# Mutations in a minibinder designed against a Ramlibacter copper-binding protein

Target, a copper-binding protein from Ramlibacter: MAAAFQVQVDAHALTLPVESQGAIQVAQATPPFVNAEVTEVDESAGLVTLQHEDIPNLNMPAMVMPFEVADKKMLQGLKAGDRIRAQFDTVDGKMLLIRLERAR

Starting binder: SLRRILFESLFNFLEWLKRNNPPEEVEVLDEMIDIVRRAEDGDDEEEVVERLFELVERLSGESRQMLRFLLQAIRRMIRRARRRRRRR

The predicted pose of the binder on its target:
Amino acid sequence: MAAAFQVQVDAHALTLPVESQGAIQVAQATPPFVNAEVTEVDESAGLVTLQHEDIPNLNMPAMVMPFEVADKKMLQGLKAGDRIRAQFDTVDGKMLLIRLERAR
Amino acid sequence: SLRRILFESLFNFLEWLKRNNPPEEVEVLDEMIDIVRRAEDGDDEEEVVERLFELVERLSGESRQMLRFLLQAIRRMIRRARRRRRRR
């Protein structure tokens, strides 16, 4: 098992991020959870606006920004004022919220 | 300050949208960017946001949805902050 992944190294072109923004991509590890407060939700559109802390894997500073979610069902029951922990990733050139958990 | 965070966030999102997923109505987006960039400390934040709400209706598709959604959130945050200040 462990020895089988030396092949990842020789695929250097595959490890180059599509964005080429300098950060090591999440392909090797789970993206960090980031604290955020929900400011707006549109469940049917699959959109959520967050006041979020720095998102290291996107090189994004703390700000208020809308995100498309990977699955609209993730937004069920979520409302403005909720505090969450979220993971973000770039999928096919789109910046997505891929996981969220209620913090309180 | 809340004003700085909100207007920086708005400017950054508009620039991000222009760079990565520009609407067909790029001139509307450019006007919105200009309004945010010209906004000064003396300008009423809620009034600036309402001008942007008027412009967003000239966009279409995903860009309109995302920007309308962001503007709603910013307006809510501005109103919440003003309620806190009045209690002083």

All structures and changes in binding described here are computed, not measured.

## Isoleucine in place of Phe13, phenylalanine in place of Trp16 and Arg76

The first template, the starting binder, has no reliable placement on the target, so these binder residues have no assignable contacts. The predicted outcome is a loss of binding. The candidate also lacks a reliable placement, leaving the loss unexplained.

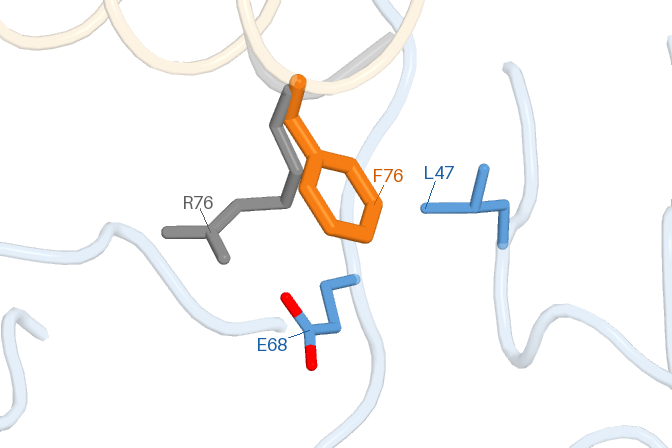
Phenylalanine in place of Arg76 with target Leu47 and Glu68, the template overlaid on the new pose (old side chain gray, new orange, target blue). The close-ups each come from a single predicted structure, whose polar contacts are dashed; some don't hold up in repeat predictions, and the text doesn't count them.

## Tyrosine in place of Ser9, threonine in place of Leu70

Ser9 in binder helix 1 and Leu70 in helix 4 likewise have no known partners. This variant is dropped, as it is predicted to bind worse. Its position remains uncertain, so contacts offer no reason.

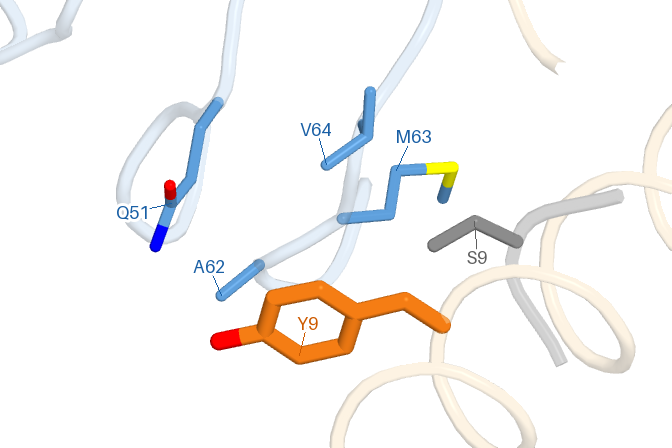
Tyrosine in place of Ser9, with target Gln51, Ala62, Met63 and Val64.

## Alanine in place of Leu10, lysine in place of Asn12

Both residues lie in binder helix 1, without defined contacts. The prediction marks this candidate as a far better binder, and it becomes the template. A defined pose emerges, in which Lys12 lies against target Pro61 and Met63 and hydrogen-bonds to the backbone of target Ala62. Lysine's long carbon chain and terminal amine plausibly suit this loop. Ala10 makes no lasting contact but could act indirectly, so neither mutation earns sole credit.

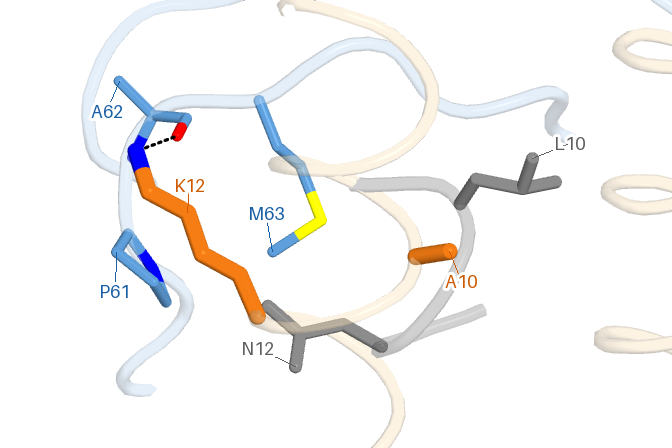
Lysine in place of Asn12 and alanine in place of Leu10, with target Pro61, Ala62 and Met63.

## Threonine in place of Ile5, tryptophan in place of Met66, leucine in place of Met77

Binder Ile5, in helix 1, rests on target Val64. In helix 4, Met66 meets target Met65 and Met95, while Met77 has no regular partner. The outcome is a large predicted loss of binding. Thr5 only grazes Val64, Trp66 keeps Met95 alone, and Leu77 brushes target Glu40 and Thr49. The pose shifts, costing binder Lys12 its Pro61 contact and binder Glu62 a hydrogen bond. A rigid indole may fit poorly where flexible methionine sat.

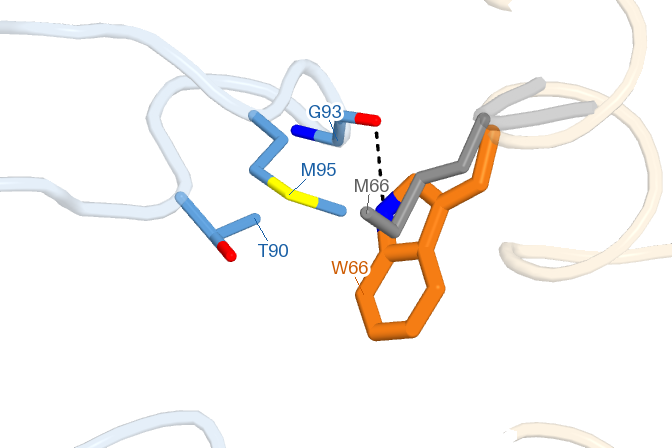
Tryptophan in place of Met66, with target Thr90, Gly93 and Met95, the template overlaid on the new pose.

## Leucine in place of Arg19, aspartate in place of Glu62

Binder Arg19, in helix 1, grazes target Asn59. Glu62, in helix 4, lies against target Lys94 and hydrogen-bonds to the backbone of target Met95. The variant is dropped, with much weaker binding expected. Leu19 has no lasting contact, Asp62 merely brushes target Asp92, and the shifted pose separates binder Phe13 from target Met63. Aspartate is perhaps too short to reach the backbone.

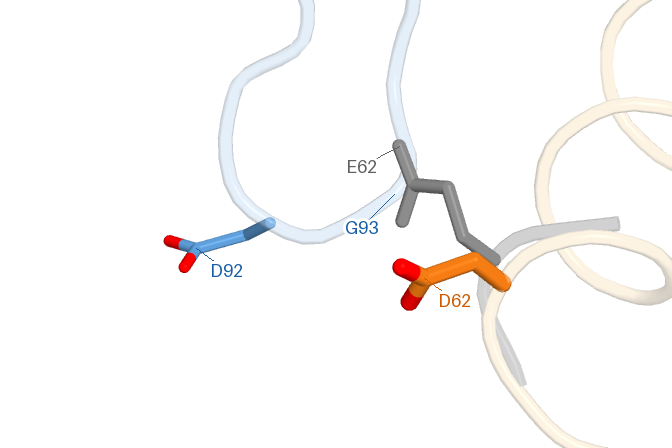
Aspartate in place of Glu62, with target Asp92 and Gly93, the template overlaid on the new pose.

## Lysine in place of Phe13, isoleucine in place of Met66

Binder Phe13 nestles against target Met60, Met63 and Met65, and binder Met66 against target Met65 and Met95. The modelled verdict is a far worse binder. No dependable pose remains. Placing a charge among methionines is probably costly, and branched isoleucine may add to the penalty.

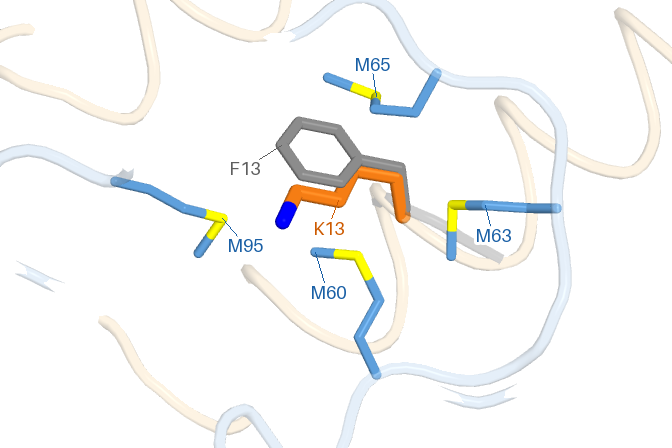
Lysine in place of Phe13, overlaid on the template's pose, with target Met60, Met63, Met65 and Met95.

## Methionine in place of Phe13, phenylalanine in place of Leu70

Binder Phe13 spans three target methionines, and Leu70 covers target Met65 and Pro66. The computed outcome is a large loss of binding. Met13 retains only Met65, Phe70 retains only Pro66, and binder Glu62 loses its hold on target Lys94 and Met95. Both replacements are hydrophobic, which suggests that shape matters too.

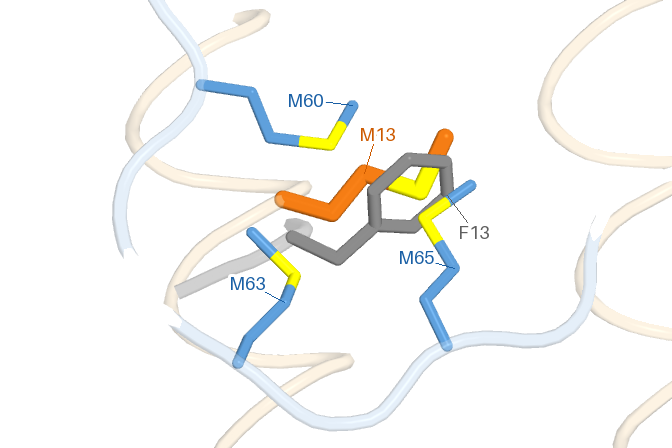
Methionine in place of Phe13, with target Met60, Met63 and Met65.

## Serine in place of Glu62, methionine in place of Leu70, histidine in place of Arg76

Along binder helix 4, Glu62 engages target Lys94 and Met95, Leu70 covers target Met65 and Pro66, and Arg76 rests on target Glu40 in a salt bridge. This variant is dropped, since it is predicted to bind far worse. Ser62 and His76 lose steady contact, and Met70 keeps only Met65. In the shifted pose, binder Ala73 gains target Pro66 while binder Trp16 loses target Met95. Shortening two polar side chains likely loosens the helix at both ends.

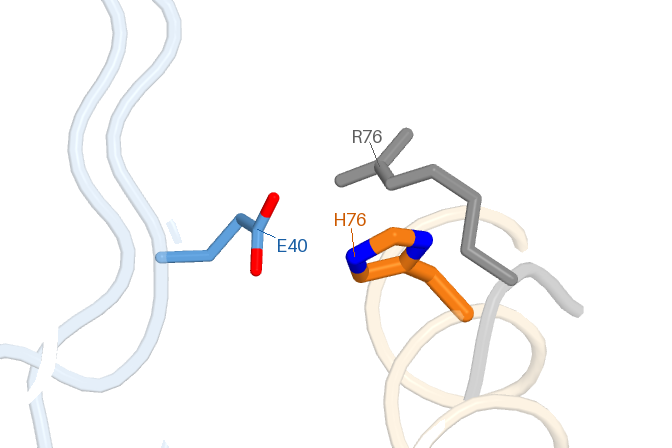
Histidine in place of Arg76, with target Glu40.

## Alanine in place of Phe13, arginine in place of Ala73

Binder Phe13 sits on the methionine cluster, whereas Ala73, in helix 4, hardly reaches target Glu40 and Thr49. The prediction points to a much poorer binder. Arg73 gains a hydrogen bond to target Thr39 and a salt bridge with Glu40, but binder Arg76 stops packing there, and Ala13 touches only target Met65. The new polar contacts apparently cannot offset the missing ring.

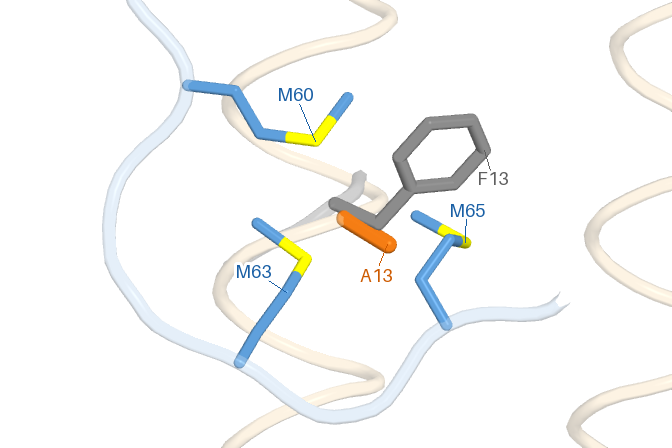
Alanine in place of Phe13, with target Met60, Met63 and Met65.

## Methionine in place of Leu70, leucine in place of Ala73

Binder Leu70 covers target Met65 and Pro66, and Ala73 skims target Glu40 and Thr49. The predicted outcome is no real change in binding, and the template stays. Met70 keeps both partners and Leu73 settles against Thr49, while binder Phe13 loses target Met63 and binder Arg76 stops packing against Glu40. Gains and losses may cancel.

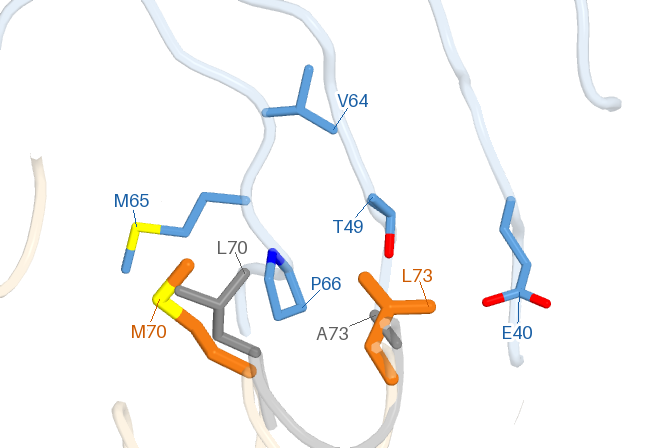
Methionine in place of Leu70 and leucine in place of Ala73, with target Glu40, Thr49, Val64, Met65 and Pro66.

## Alanine in place of Trp16, isoleucine in place of Arg19, valine in place of Leu70

Binder Trp16, in helix 1, hydrogen-bonds to the backbone of target Leu58 and Asn59 and lies against target Met60 and Met95. Arg19 grazes Asn59, and Leu70 covers target Met65 and Pro66. The variant is dropped for far weaker predicted binding. Its placement becomes uncertain, plausibly because alanine offers neither the indole's surface nor its hydrogen-bond donor, though the other mutations may contribute.

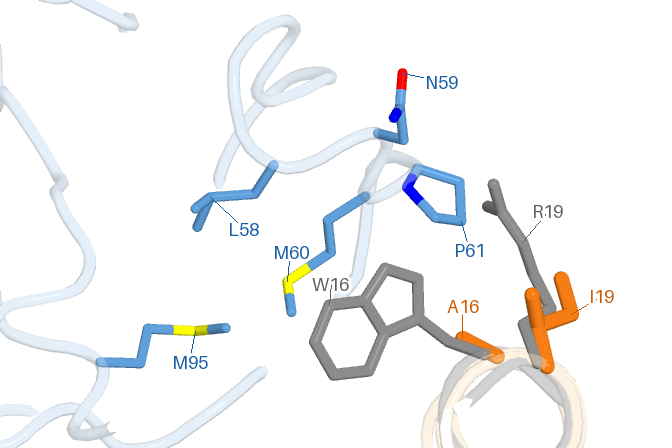
Alanine in place of Trp16 and isoleucine in place of Arg19, overlaid on the template's pose, with target Leu58, Asn59, Met60, Pro61 and Met95.

## Valine in place of Phe13, phenylalanine in place of Trp16

These binder residues together cover target Met60, Met63, Met65 and Met95, and Trp16 also bonds to the target loop's backbone. The candidate is modelled as a far worse binder. It finds no reliable pose. Both side chains shrink and the indole NH disappears, so hydrophobic character alone seems insufficient.

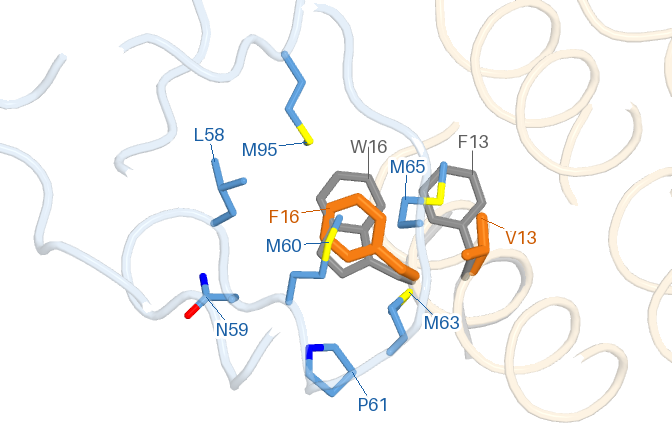
Phenylalanine in place of Trp16 and valine in place of Phe13, overlaid on the template's pose, with target Leu58, Asn59, Met60, Pro61, Met63, Met65 and Met95.

## Lysine in place of Arg19, tyrosine in place of Arg76

Binder Arg19 grazes target Asn59, and Arg76 pairs with target Glu40. The expected outcome is a large loss of binding. The pose is no longer defined. Lysine preserves the charge at 19, so the likelier cause is tyrosine's inability to form the salt bridge.

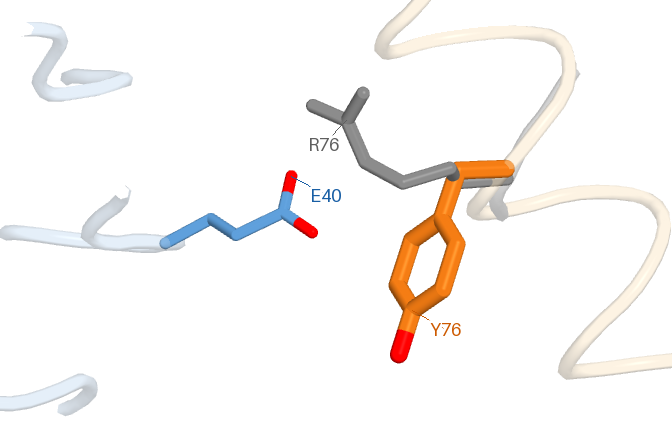
Tyrosine in place of Arg76, overlaid on the template's pose, with target Glu40.

## Leucine in place of Lys12, methionine in place of Phe13, isoleucine in place of Leu70

Binder Lys12 holds the target loop from Pro61 to Met63, Phe13 meets the methionine cluster, and Leu70 covers target Met65 and Pro66. This variant is dropped, its computed binding being far worse. No trustworthy placement survives. Leucine cannot make lysine's side-chain hydrogen bond, but the three effects cannot be separated.

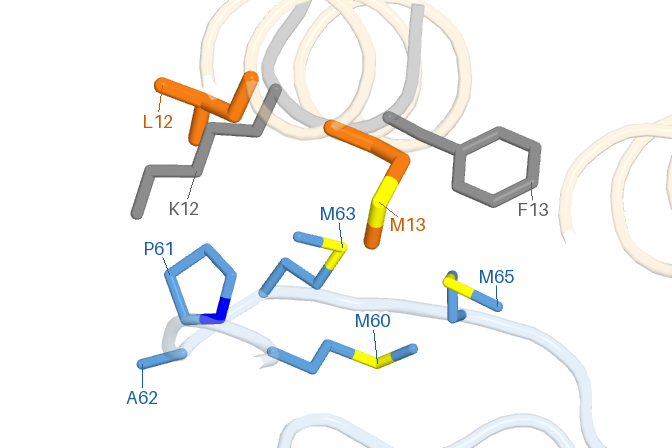
Leucine in place of Lys12 and methionine in place of Phe13, with target Met60, Pro61, Ala62, Met63 and Met65.

## Valine in place of Ile5, tyrosine in place of Phe13

Binder Ile5 rests on target Val64, and Phe13 on target Met60, Met63 and Met65. The prediction indicates a much weaker binder. Even these conservative mutations leave the pose unresolved. Tyrosine's hydroxyl may be poorly accommodated among methionines, and valine has less reach than isoleucine.

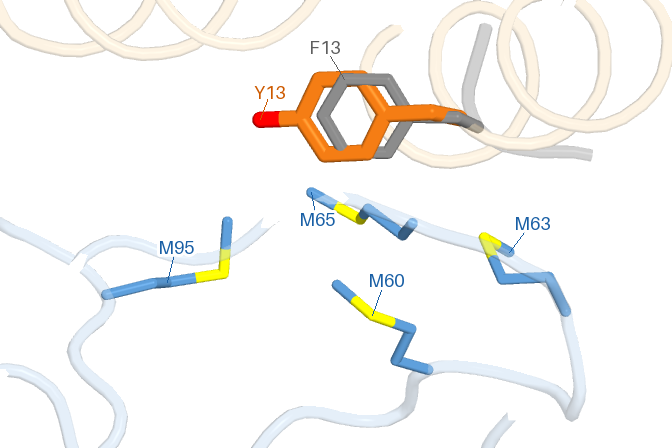
Tyrosine in place of Phe13, with target Met60, Met63, Met65 and Met95.

## Methionine in place of Leu2, glycine in place of Ala39, arginine in place of Phe69

Binder Leu2 in helix 1 and Ala39 in helix 2 have no steady partners, while Phe69 in helix 4 lies against target Leu47 and Pro66. The predicted outcome is a gain in binding, and this candidate becomes the template. Arg69 keeps both contacts and adds a salt bridge with target Glu68. Binder Met66 gains target Phe67, although binder Arg76 stops packing against target Glu40. Met2 and Gly39 still make no lasting contact, so arginine's combination of nonpolar stem and charged tip is the likeliest cause, though it is not tested alone.

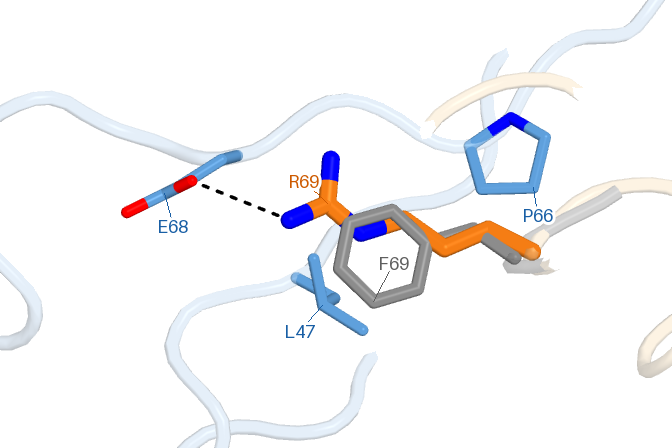
Arginine in place of Phe69, with target Leu47, Pro66 and Glu68.

## Glutamine in place of Leu6, glycine in place of Asn20, lysine in place of Arg80

In binder helix 1, Leu6 rests on target Val64, and Asn20 skims target Leu58 and Asn59. Arg80, in helix 4, grazes target Glu40. The variant is dropped, as far weaker binding is predicted. Gln6 and Gly20 lose contact, and Lys80 only brushes target Glu40, Val41 and Asp42. Binder Trp16 gains target Pro61, but binder Met66 loses target Phe67. Polar glutamine probably suits Val64 poorly, and glycine may destabilize the helix.

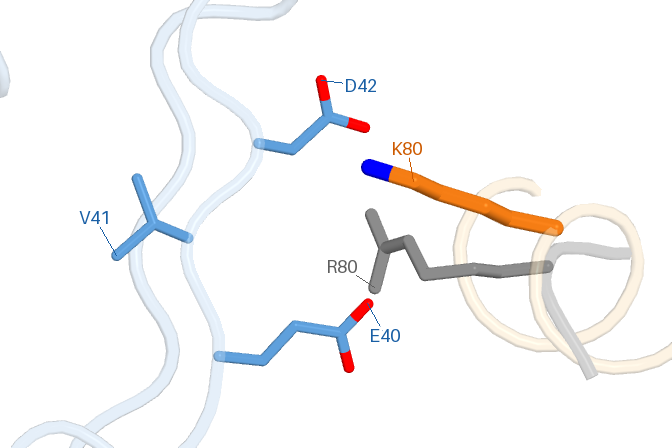
Lysine in place of Arg80, with target Glu40, Val41 and Asp42, the template overlaid on the new pose.

## Glutamine in place of Glu62, asparagine in place of Ala73

Binder Glu62 lies against target Lys94 and bonds to the backbone of target Met95, while Ala73 now has no steady partner. The modelled verdict is a far worse binder. Gln62 touches both residues but lacks the hydrogen bond. Asn73 bonds to target Thr49, yet binder Arg69 loses its salt bridge with target Glu68. As with aspartate and serine, position 62 may need both glutamate's length and its charge.

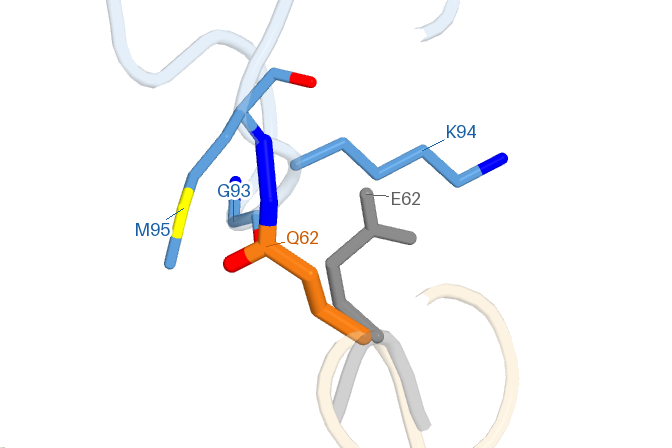
Glutamine in place of Glu62, with target Gly93, Lys94 and Met95.

## The best design and what the predictions favor

The best design carries Met2, Ala10, Lys12, Gly39 and Arg69. It has a confidently modelled interface and is predicted to bind far better than the starting binder.

Its sequence: SMRRILFESAFKFLEWLKRNNPPEEVEVLDEMIDIVRRGEDGDDEEEVVERLFELVERLSGESRQMLRRLLQAIRRMIRRARRRRRRR

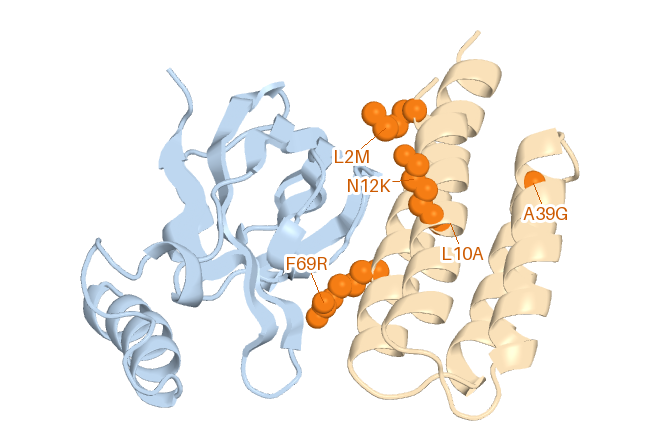
The final complex, with the target pale blue, the binder pale orange and side chains that differ from the start as orange spheres.

The predictions favor a hydrophobic core, formed by binder helices 1 and 4, over the target's methionine-rich surface. Binder Phe13 and Trp16 supply aromatic rings against target Met60, Met65 and Met95, and flexible Met66 reaches target Met65, Phe67 and Met95. Aliphatic Ile5 and Leu6 cover target Val64, while Leu70 covers target Met65 and Pro66, where methionine can be tolerated.

Around this core, they favor hydrogen bonds to the target backbone: binder Ser9 to Val64, Lys12 to Ala62, Trp16 to Leu58 and Asn59, and Glu62 to Met95. Long, positively charged side chains at binder positions 69 and 76 pair with target Glu68 and Glu40.

Although every candidate combines mutations, the predictions argue against replacing binder Phe13 or Trp16, putting polar residues at 5 or 6, shortening or neutralizing Glu62, and removing the charge at 76. New contacts from position 73 bring no predicted gain in candidates that lose established ones.